# Mutating an antibody Fv against a YlxR protein

The target is a YlxR domain-containing protein from Bacillota. Its binding site spans strands, loops and helices, mixing charged side chains with hydrophobic ones.

Target sequence: MKKIPMRMCVVTRERYPKMELLRIVKTSDGIVVDKTGKVNGHGCYIKRDIEVLNKARKNKILNRIFECDIDESIYEEIEKNID

Starting antibody Fv: VH: EVQLVESGGGLVQPGGSLRLSCAASGFDFDFNFMNWVRQAPGKGLEWVGEIRTKLTSYTTHYAESVKGRFTISRDDSKNSLYLQMNSLKTEDTAVYYCARFGLESPGSSGVTWIFDPWGQGTTVTVSS VL: DIVMTQTPLSLSVTPGQPASISCKSSQSLLHYTGINWLNWVLQKPGQSPQRLIYEATRRSSGVPDRFSGSGSGTDFTLKISRVEAEDVGVYYCMQILEPATFGQGTKLEIK

Predicted starting complex, target first:
């Protein structure tokens, strides 16, 4: 029986299969979208959904999680990986 | 300024039904998860259930003790939360509180998940 | 469900003395984000519950600094450095990582 790894989306607080999520990681060099699952650092997950992304942007939840300002380019990169 | 007011409590016979309401004001109701928590006489707090937001199609979660008997709903246009209680049992006798769970900015740290405020509660008595 | 276990269930404290309440969870409350999703809630006699501590260690607005929260993962502690008469009530730990659950409560009384 295959295990499906589940993670919680920080915006919806629902659990989803990991492949339905994007991992966002704070590294020593900044915030990145972790497409490989292998980036070292403090990470969180957001569902691949434009309305979820819009809520995260408006509420600034990533700013709280990472304790820093989030460059708009990060939101743009997340959006690319939803479409 | 943020306020939750429960209503609809009363005396009901076992097997009966009752609908509780919670009127919300002073915050953006649409963006917040809403919860019901109850307290039987002389007992501790017991979480009853939660309804989330339109973003997840109003996903609900229930304590095992009430699954299949209680239904939580909300009307965002009226800033109102509801608890429909069916097949009531004497052990459902309690004060029922509504409570907000959502993102709030409590200071300089930015937004975080905050579980408050709580209403003043409404009393449900299930007795023959 | 995440089970929350409090000890002790009752405390009787001389005013001015410290008090300590332990809370253990059946699963880690340390979220992937590094935040512990543990609250402490106080219900004073005849009142609705009110939040004292959020994120395991952060005091709510208006909560005196004699209250402090500590711990991580599965083990958490609420301390009152000097108990005062107004501190009487029932203290609950509460997890918010999943749908909420509460400890049994700890009743604090003055000797």
């Amino acid at each position: 029986m295959k295990k499906i790894p589940m993670r919680m989306c920080v915006v919806t607080r629902e659990r989803y299969p990991k492949m339905e999520l994007l991992r966002i990681v704070k590294t020593s060099d900044g915030i990145v979208v972790d497409k490989t699952g292998k980036v070292n650092g403090h990470g969180c997950y957001i569902k691949r959904d434009i309305e979820v992304l819009n809520k995260a942007r408006k509420n600034k939840i990533l700013n709280r999680i990472f304790e820093c300002d989030i460059d708009e380019s990060i939101y743009e990169e997340i959006e690319k990986n939803i479409d | 300024e943020v306020q939750l007011v429960e209503s609809g409590g009363g005396l009901v016979q076992p097997g009966g039904s009752l609908r509780l309401s919670c009127a919300a004001s002073g915050f953006d109701f649409d963006f917040n998860f809403m919860n019901w928590v109850r307290q039987a006489p002389g007992k501790g707090l017991e979480w009853v259930g939660e309804i989330r937001t339109k973003l997840t199609s109003y996903t609900t979660h229930y304590a095992e003790s009430v699954k299949g008997r209680f239904t939580i709903s909300r009307d965002d246009s009226k800033n109102s939360l509801y608890l429909q209680m069916n097949s009531l049992k004497t052990e459902d006798t309690a004060v029922y509180y509504c409570a907000r769970f959502g993102l709030e900015s409590p200071g300089s740290s930015g937004v975080t998940w905050i579980f408050d405020p709580w209403g003043q509660g409404t009393t449900v008595t299930v007795s023959s | 469900d995440i089970v929350m276990t409090q000890t002790p269930l009752s405390l009787s404290v001389t005013p001015g003395q410290p008090a300590s309440i332990s809370c253990k969870s059946s699963q880690s409350l340390l979220h992937y984000t590094g935040i512990n999703w543990l609250n402490w809630v106080l219900q004073k006699p005849g009142q609705s519950p009110q939040r004292l501590i959020y994120e395991a260690t952060r005091r709510s607005s208006g909560v005196p600094d004699r209250f402090s929260g500590s711990g991580s993962g599965t083990d958490f502690t609420l301390k009152i450095s000097r108990v005062e008469a107004e501190d009487v009530g029932v203290y609950y730990c509460m997890q918010i990582l999943e749908p909420a659950t509460f400890g049994q409560g700890t009743k604090l009384e003055i000797k």

All structures and binding effects here are predicted by a model, and none is an experimental result.

Antibody residues carry H: (heavy) or L: (light) and are numbered sequentially along each chain; unprefixed residues are the target's. Each step is compared with the current lead, and its mutations carry forward only if it becomes the new lead.

## Step 1

In CDR-H3, H:Phe101 rests against Arg13 and H:Ser109 grazes Arg64. What do H:F101E and H:S109D do together?

They cause a large predicted loss, with no reliable pose. Losing the ring against Arg13 may matter, but the two mutations cannot be judged separately.

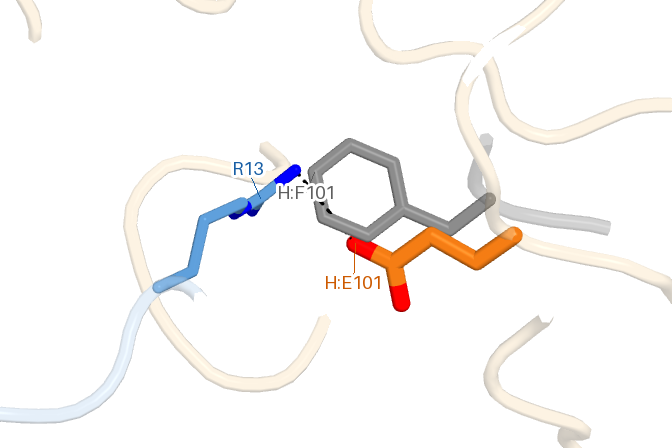
H:F101E beside Arg13, with the old side chain gray, the new one orange and target residues blue. These views use one predicted model apiece and draw its polar contacts as dashes; some don't hold up in repeat predictions, and the text doesn't count them.

## Step 2

L:Glu55 in CDR-L2 forms a salt bridge with Arg64. How does L:E55P fare?

It is a poorer predicted binder. Proline makes no lasting target contact, and new contacts elsewhere apparently fail to replace the charge pair.

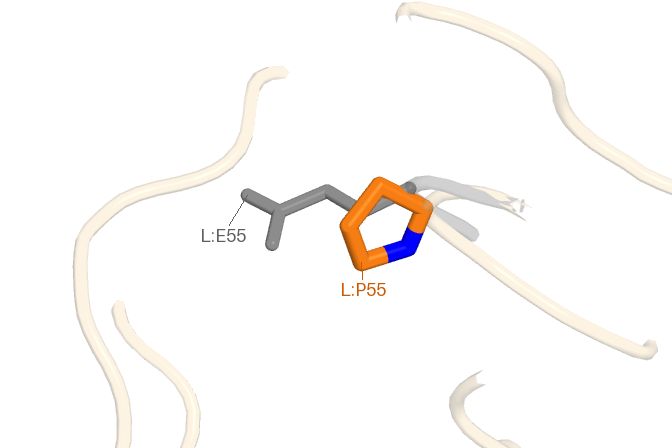
L:E55P, with the old binder laid onto the new pose and no target residue near enough to draw.

## Step 3

L:Tyr32 in CDR-L1 lies against Tyr45. What follows when L:Y32F removes its hydroxyl?

A predicted loss follows. The position may prefer a polar group, though there is no dependable pose to show why.

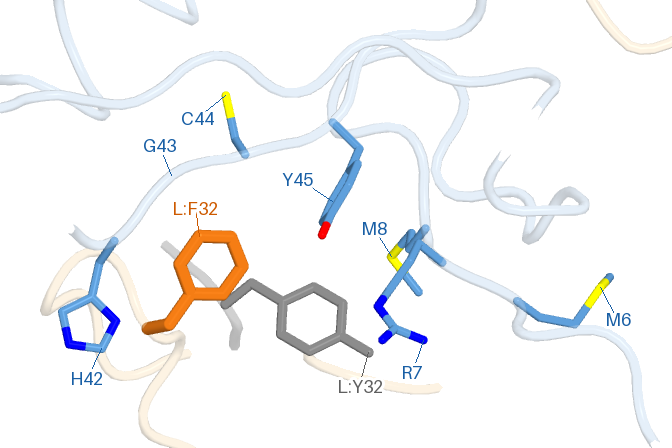
L:Y32F with Met6 to Met8 and His42 to Tyr45.

## Step 4

H:Ser109 only brushes Arg64. What does H:S109T do?

Predicted binding is about unchanged. Threonine is just as peripheral, so its extra methyl probably has little to act on.

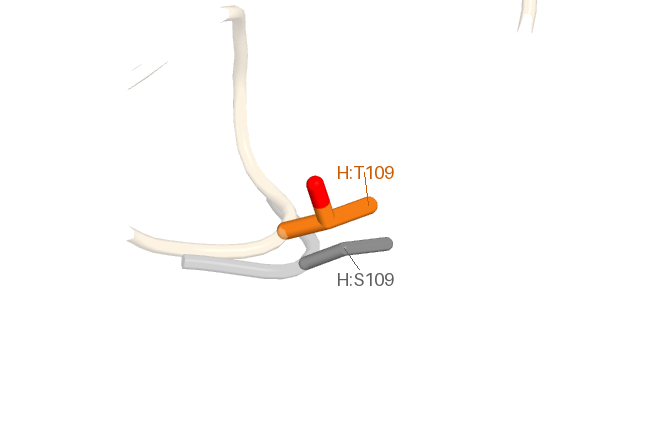
H:S109T, with no target residue near enough to draw.

## Step 5

L:E55D shortens the acid paired with Arg64. How does the design respond?

It shows a predicted loss. Aspartate keeps the charge but loses the salt bridge, suggesting that glutamate's reach matters.

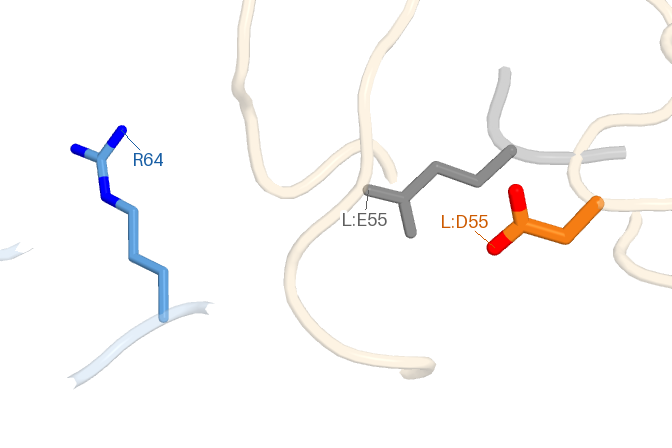
L:E55D beside Arg64.

## Step 6

H:Trp113 in CDR-H3 sits against Val11 and Arg13. What comes of H:S113's smaller side chain in H:W113S?

The variant is a far poorer predicted binder and cannot be placed confidently. Serine is probably too small to cover the surface that the indole ring does.

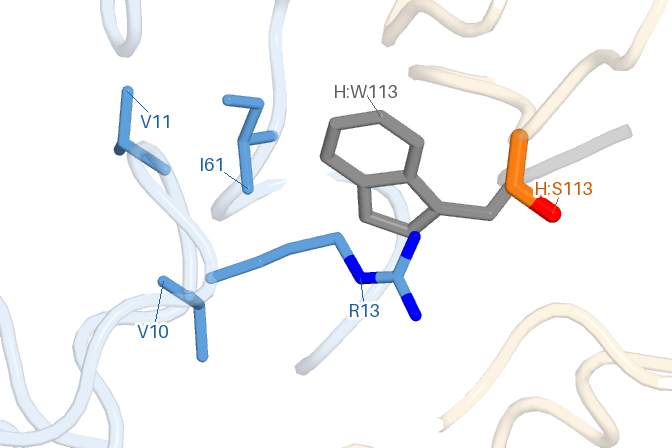
H:W113S with Val10, Val11, Arg13 and Ile61.

## Step 7

H:Val111 in CDR-H3 skims Asn59, Lys60, Ile61 and Arg64. What does H:V111S bring?

It brings a predicted gain and becomes the current lead. Serine settles against Asn59, hydrogen bonding to that residue's backbone through both its own backbone and its hydroxyl. These bonds likely anchor the loop.

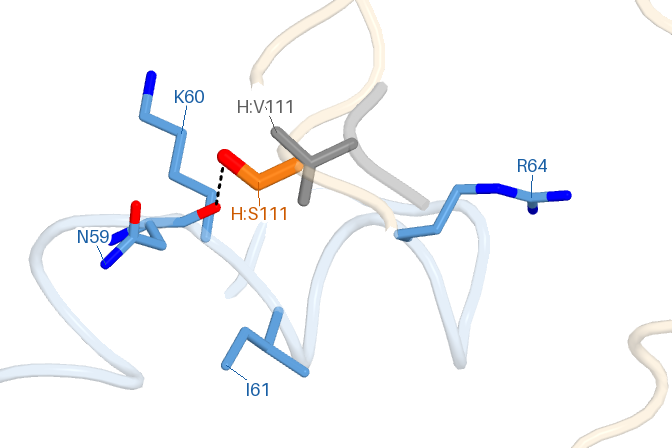
H:V111S with Asn59, Lys60, Ile61 and Arg64.

## Step 8

H:Trp113 covers Val11 and Arg13, while L:Ile35 in CDR-L1 has no steady partner. How do H:W113N and L:I35E fare together?

The predicted loss is large, and no reliable pose emerges. Step 6 makes the missing tryptophan the likelier cause, although this pair does not isolate it.

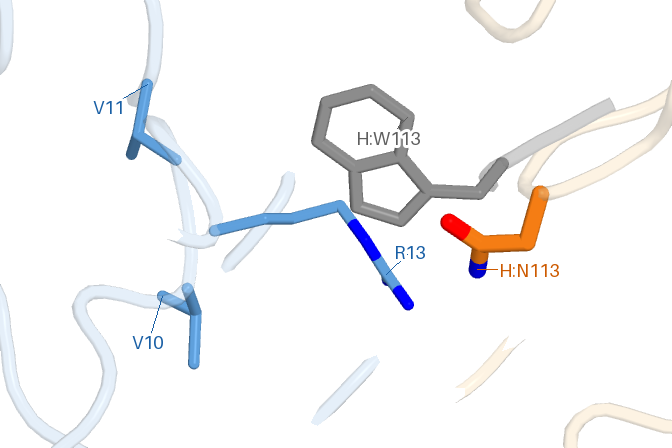
H:W113N laid onto the earlier design's pose, with Val10, Val11 and Arg13.

## Step 9

H:Ser111 hydrogen bonds to the Asn59 backbone. What happens with H:S111D?

This is a far poorer predicted binder, lacking a trustworthy pose. Aspartate may be hard to accommodate in this particular design, but no contacts explain why.

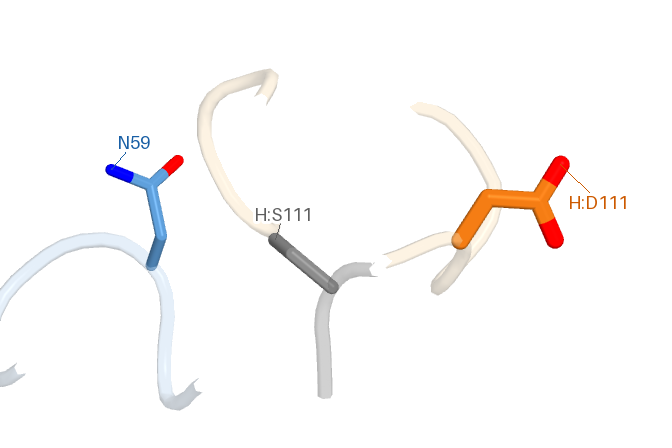
H:S111D laid onto the earlier design's pose, beside Asn59.

## Step 10

H:Leu55 in CDR-H2 touches Glu51 and Val52, and the backbone of L:Leu97 in CDR-L3 bonds to Arg13. What do H:L55K and L:L97D do?

Together they give a predicted loss. The lysine only skirts Tyr16, Asp49 and Glu51, and the aspartate hardly reaches Arg13. Neither charge seems to find a firm partner, and either mutation could be responsible.

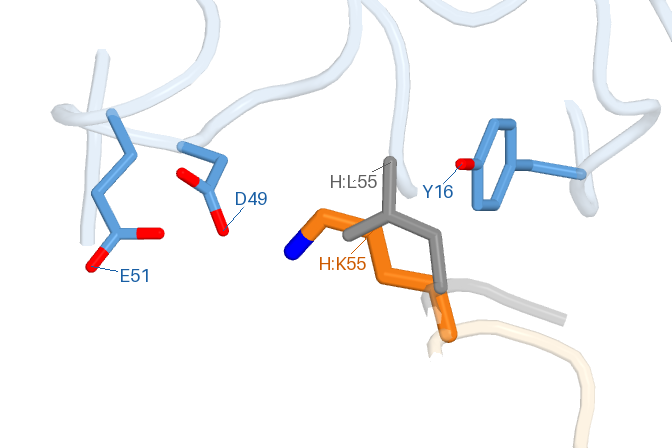
H:L55K with Tyr16, Asp49 and Glu51, the old binder laid onto the new pose.

## Step 11

H:Phe33 in CDR-H1 leans on Arg13. How does an acid, H:F33D, compare?

It makes a poorer predicted binder. Aspartate finds no steady contact, and H:Arg52 also stops packing against Arg13. Here the target's arginine appears to favor a ring over an opposite charge.

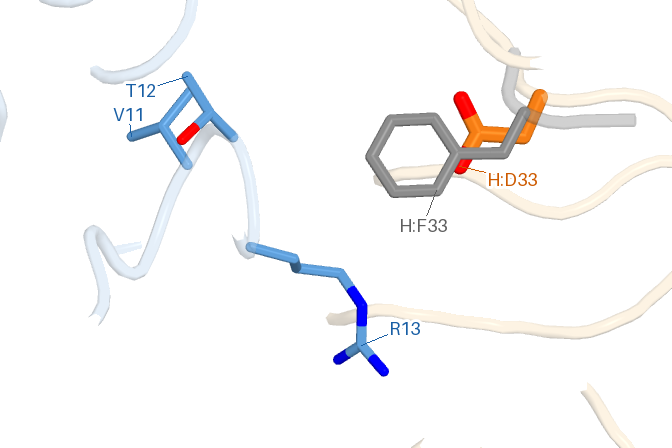
H:F33D with Val11, Thr12 and Arg13.

## Step 12

H:Arg52 in CDR-H2 pairs with Glu14 and hydrogen bonds to the backbones of Thr12 and Arg13. What does H:R52K change?

It yields a predicted gain and becomes the current lead. Lysine keeps the same contacts, while H:Phe33 gains packing with Thr12 and H:Thr59 loses a hydrogen bond to Glu14. The smaller cation may fit more easily, but the contacts offer no clear explanation.

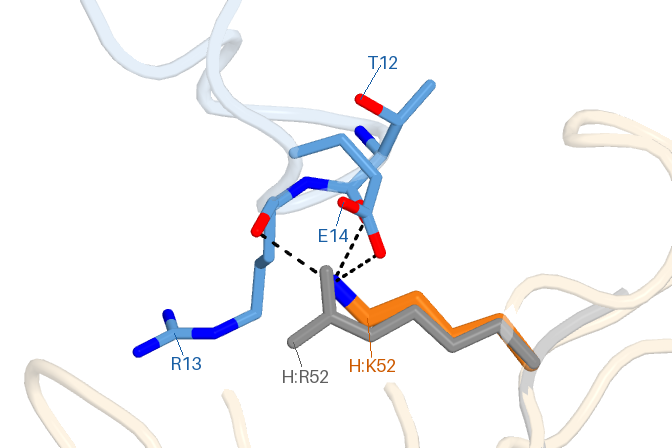
H:R52K with Thr12, Arg13 and Glu14.

## Step 13

In CDR-L1, L:His31 grazes Val10, while L:Tyr32 now touches Gly43 and bonds through its backbone to His42. What comes of L:H31D with L:Y32E?

The variant is a better predicted binder, and both mutations join the current lead. L:Asp31 only brushes Met8, whereas L:Glu32 rests on Tyr45. Both L:Glu32 and L:Thr33 form backbone-to-backbone hydrogen bonds with Gly43. That pairing may explain the gain, though neither mutation is tested alone here.

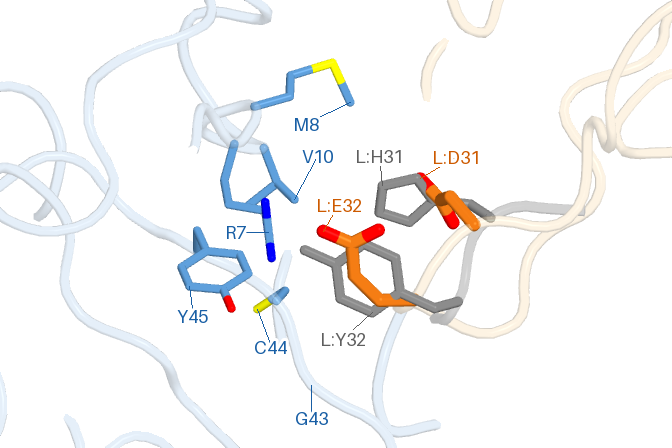
L:Y32E and L:H31D with Arg7, Met8, Val10 and Gly43 to Tyr45.

## Step 14

H:Ser111 still bonds to Asn59. What does H:S111D do in the current lead?

Predicted binding holds about level, and serine stays. Aspartate keeps the backbone pairing and packing, and its side chain also bonds to Asn59. The contrast with step 9 suggests that its effect depends on the rest of the design.

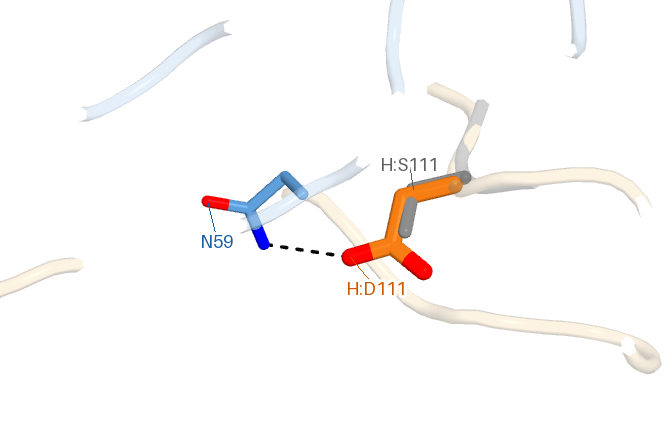
H:S111D beside Asn59.

## Step 15

H:Phe31 in CDR-H1 hydrogen bonds through its backbone to Lys55. How does H:F31E fare?

A predicted gain makes it the current lead. Glutamate keeps that bond and adds a salt bridge to Lys55, the likely source of the improvement.

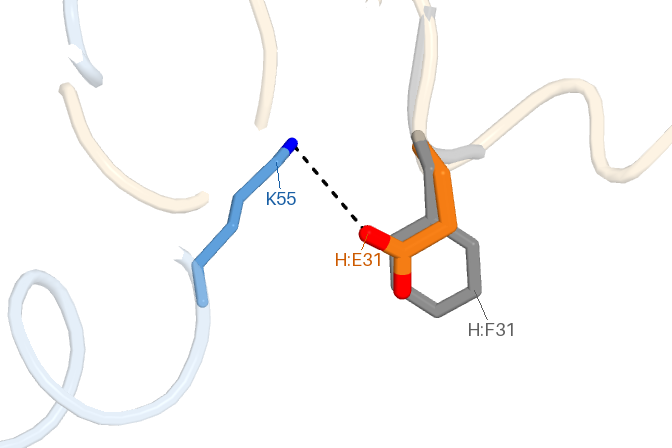
H:F31E beside Lys55.

## Step 16

L:Ile35 now lies against Arg64, and L:Arg58 in CDR-L2 holds a like charge near that same residue. What do L:I35E and L:R58N do?

They leave predicted binding about the same and are not kept. Both new residues scarcely touch Arg64, and H:Thr112 loses its contact there. Reduced repulsion and new light-chain contacts with Arg13 and Arg15 may offset the lost packing.

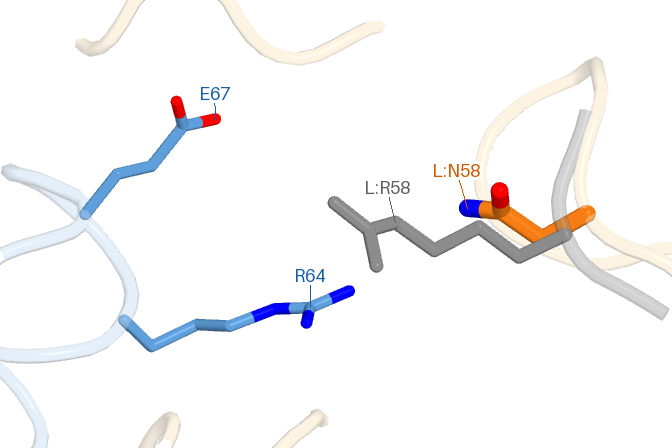
L:R58N with Arg64 and Glu67.

## Step 17

L:Asp31 lightly touches Met8. What happens when L:D31H restores histidine?

There is no clear predicted change, so aspartate stays. Histidine rests against Cys44. The tie suggests that L:Y32E supplies most of the gain in step 13.

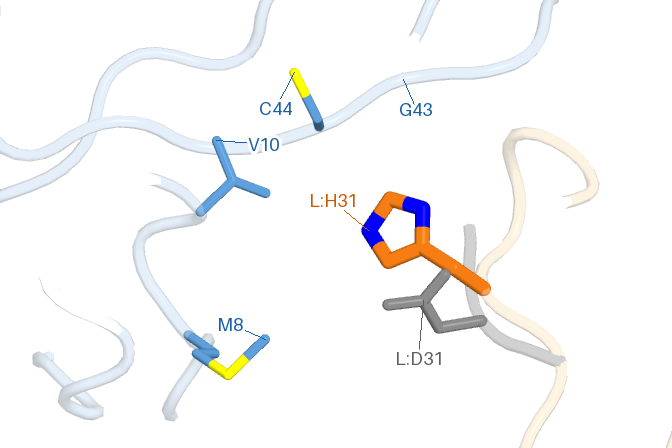
L:D31H with Met8, Val10, Gly43 and Cys44.

## The resulting design and what the target favors

The best design is that of step 15, a far better predicted binder than the start, with a confidently modelled interface. It carries H:F31E, H:R52K, H:V111S, L:H31D and L:Y32E.

Final sequence: VH: EVQLVESGGGLVQPGGSLRLSCAASGFDFDENFMNWVRQAPGKGLEWVGEIKTKLTSYTTHYAESVKGRFTISRDDSKNSLYLQMNSLKTEDTAVYYCARFGLESPGSSGSTWIFDPWGQGTTVTVSS VL: DIVMTQTPLSLSVTPGQPASISCKSSQSLLDETGINWLNWVLQKPGQSPQRLIYEATRRSSGVPDRFSGSGSGTDFTLKISRVEAEDVGVYYCMQILEPATFGQGTKLEIK

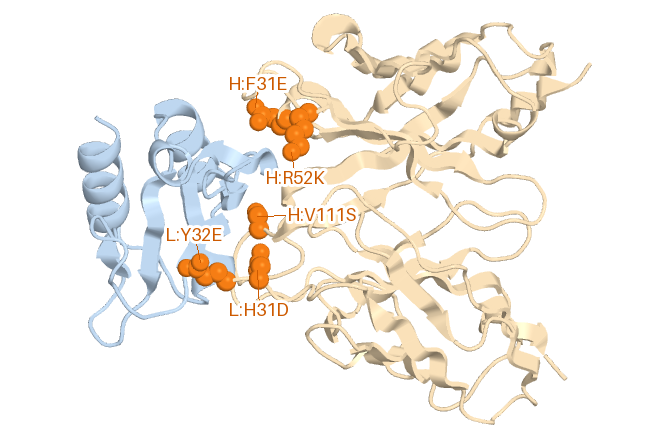
The final complex, with the target pale blue, the binder pale orange and side chains that differ from the start as orange spheres.

The predictions favor aromatic packing around Arg13, supplied by H:Phe33, H:Trp113 and H:Phe101, although the last is never mutated alone. Around this core they favor charges that reach a partner: H:Lys52 to Glu14, H:Glu31 to Lys55, L:Glu55 to Arg64 and, in the final model, L:Glu32 to Arg23. Backbone hydrogen bonds complete the site, from the small, polar H:Ser111 to Asn59 and from CDR-L1 to Gly43.

H:Ser109 tolerates threonine and L:Asp31 tolerates histidine, while aspartate in place of H:Ser111 is risky. The predictions argue against replacing the core rings with small or acidic residues, shortening L:Glu55, putting phenylalanine at light-chain position 32, or charging H:Leu55 and L:Leu97 together. Although the site is rich in basic residues, an added acid is expected to help only where it can make a definite contact.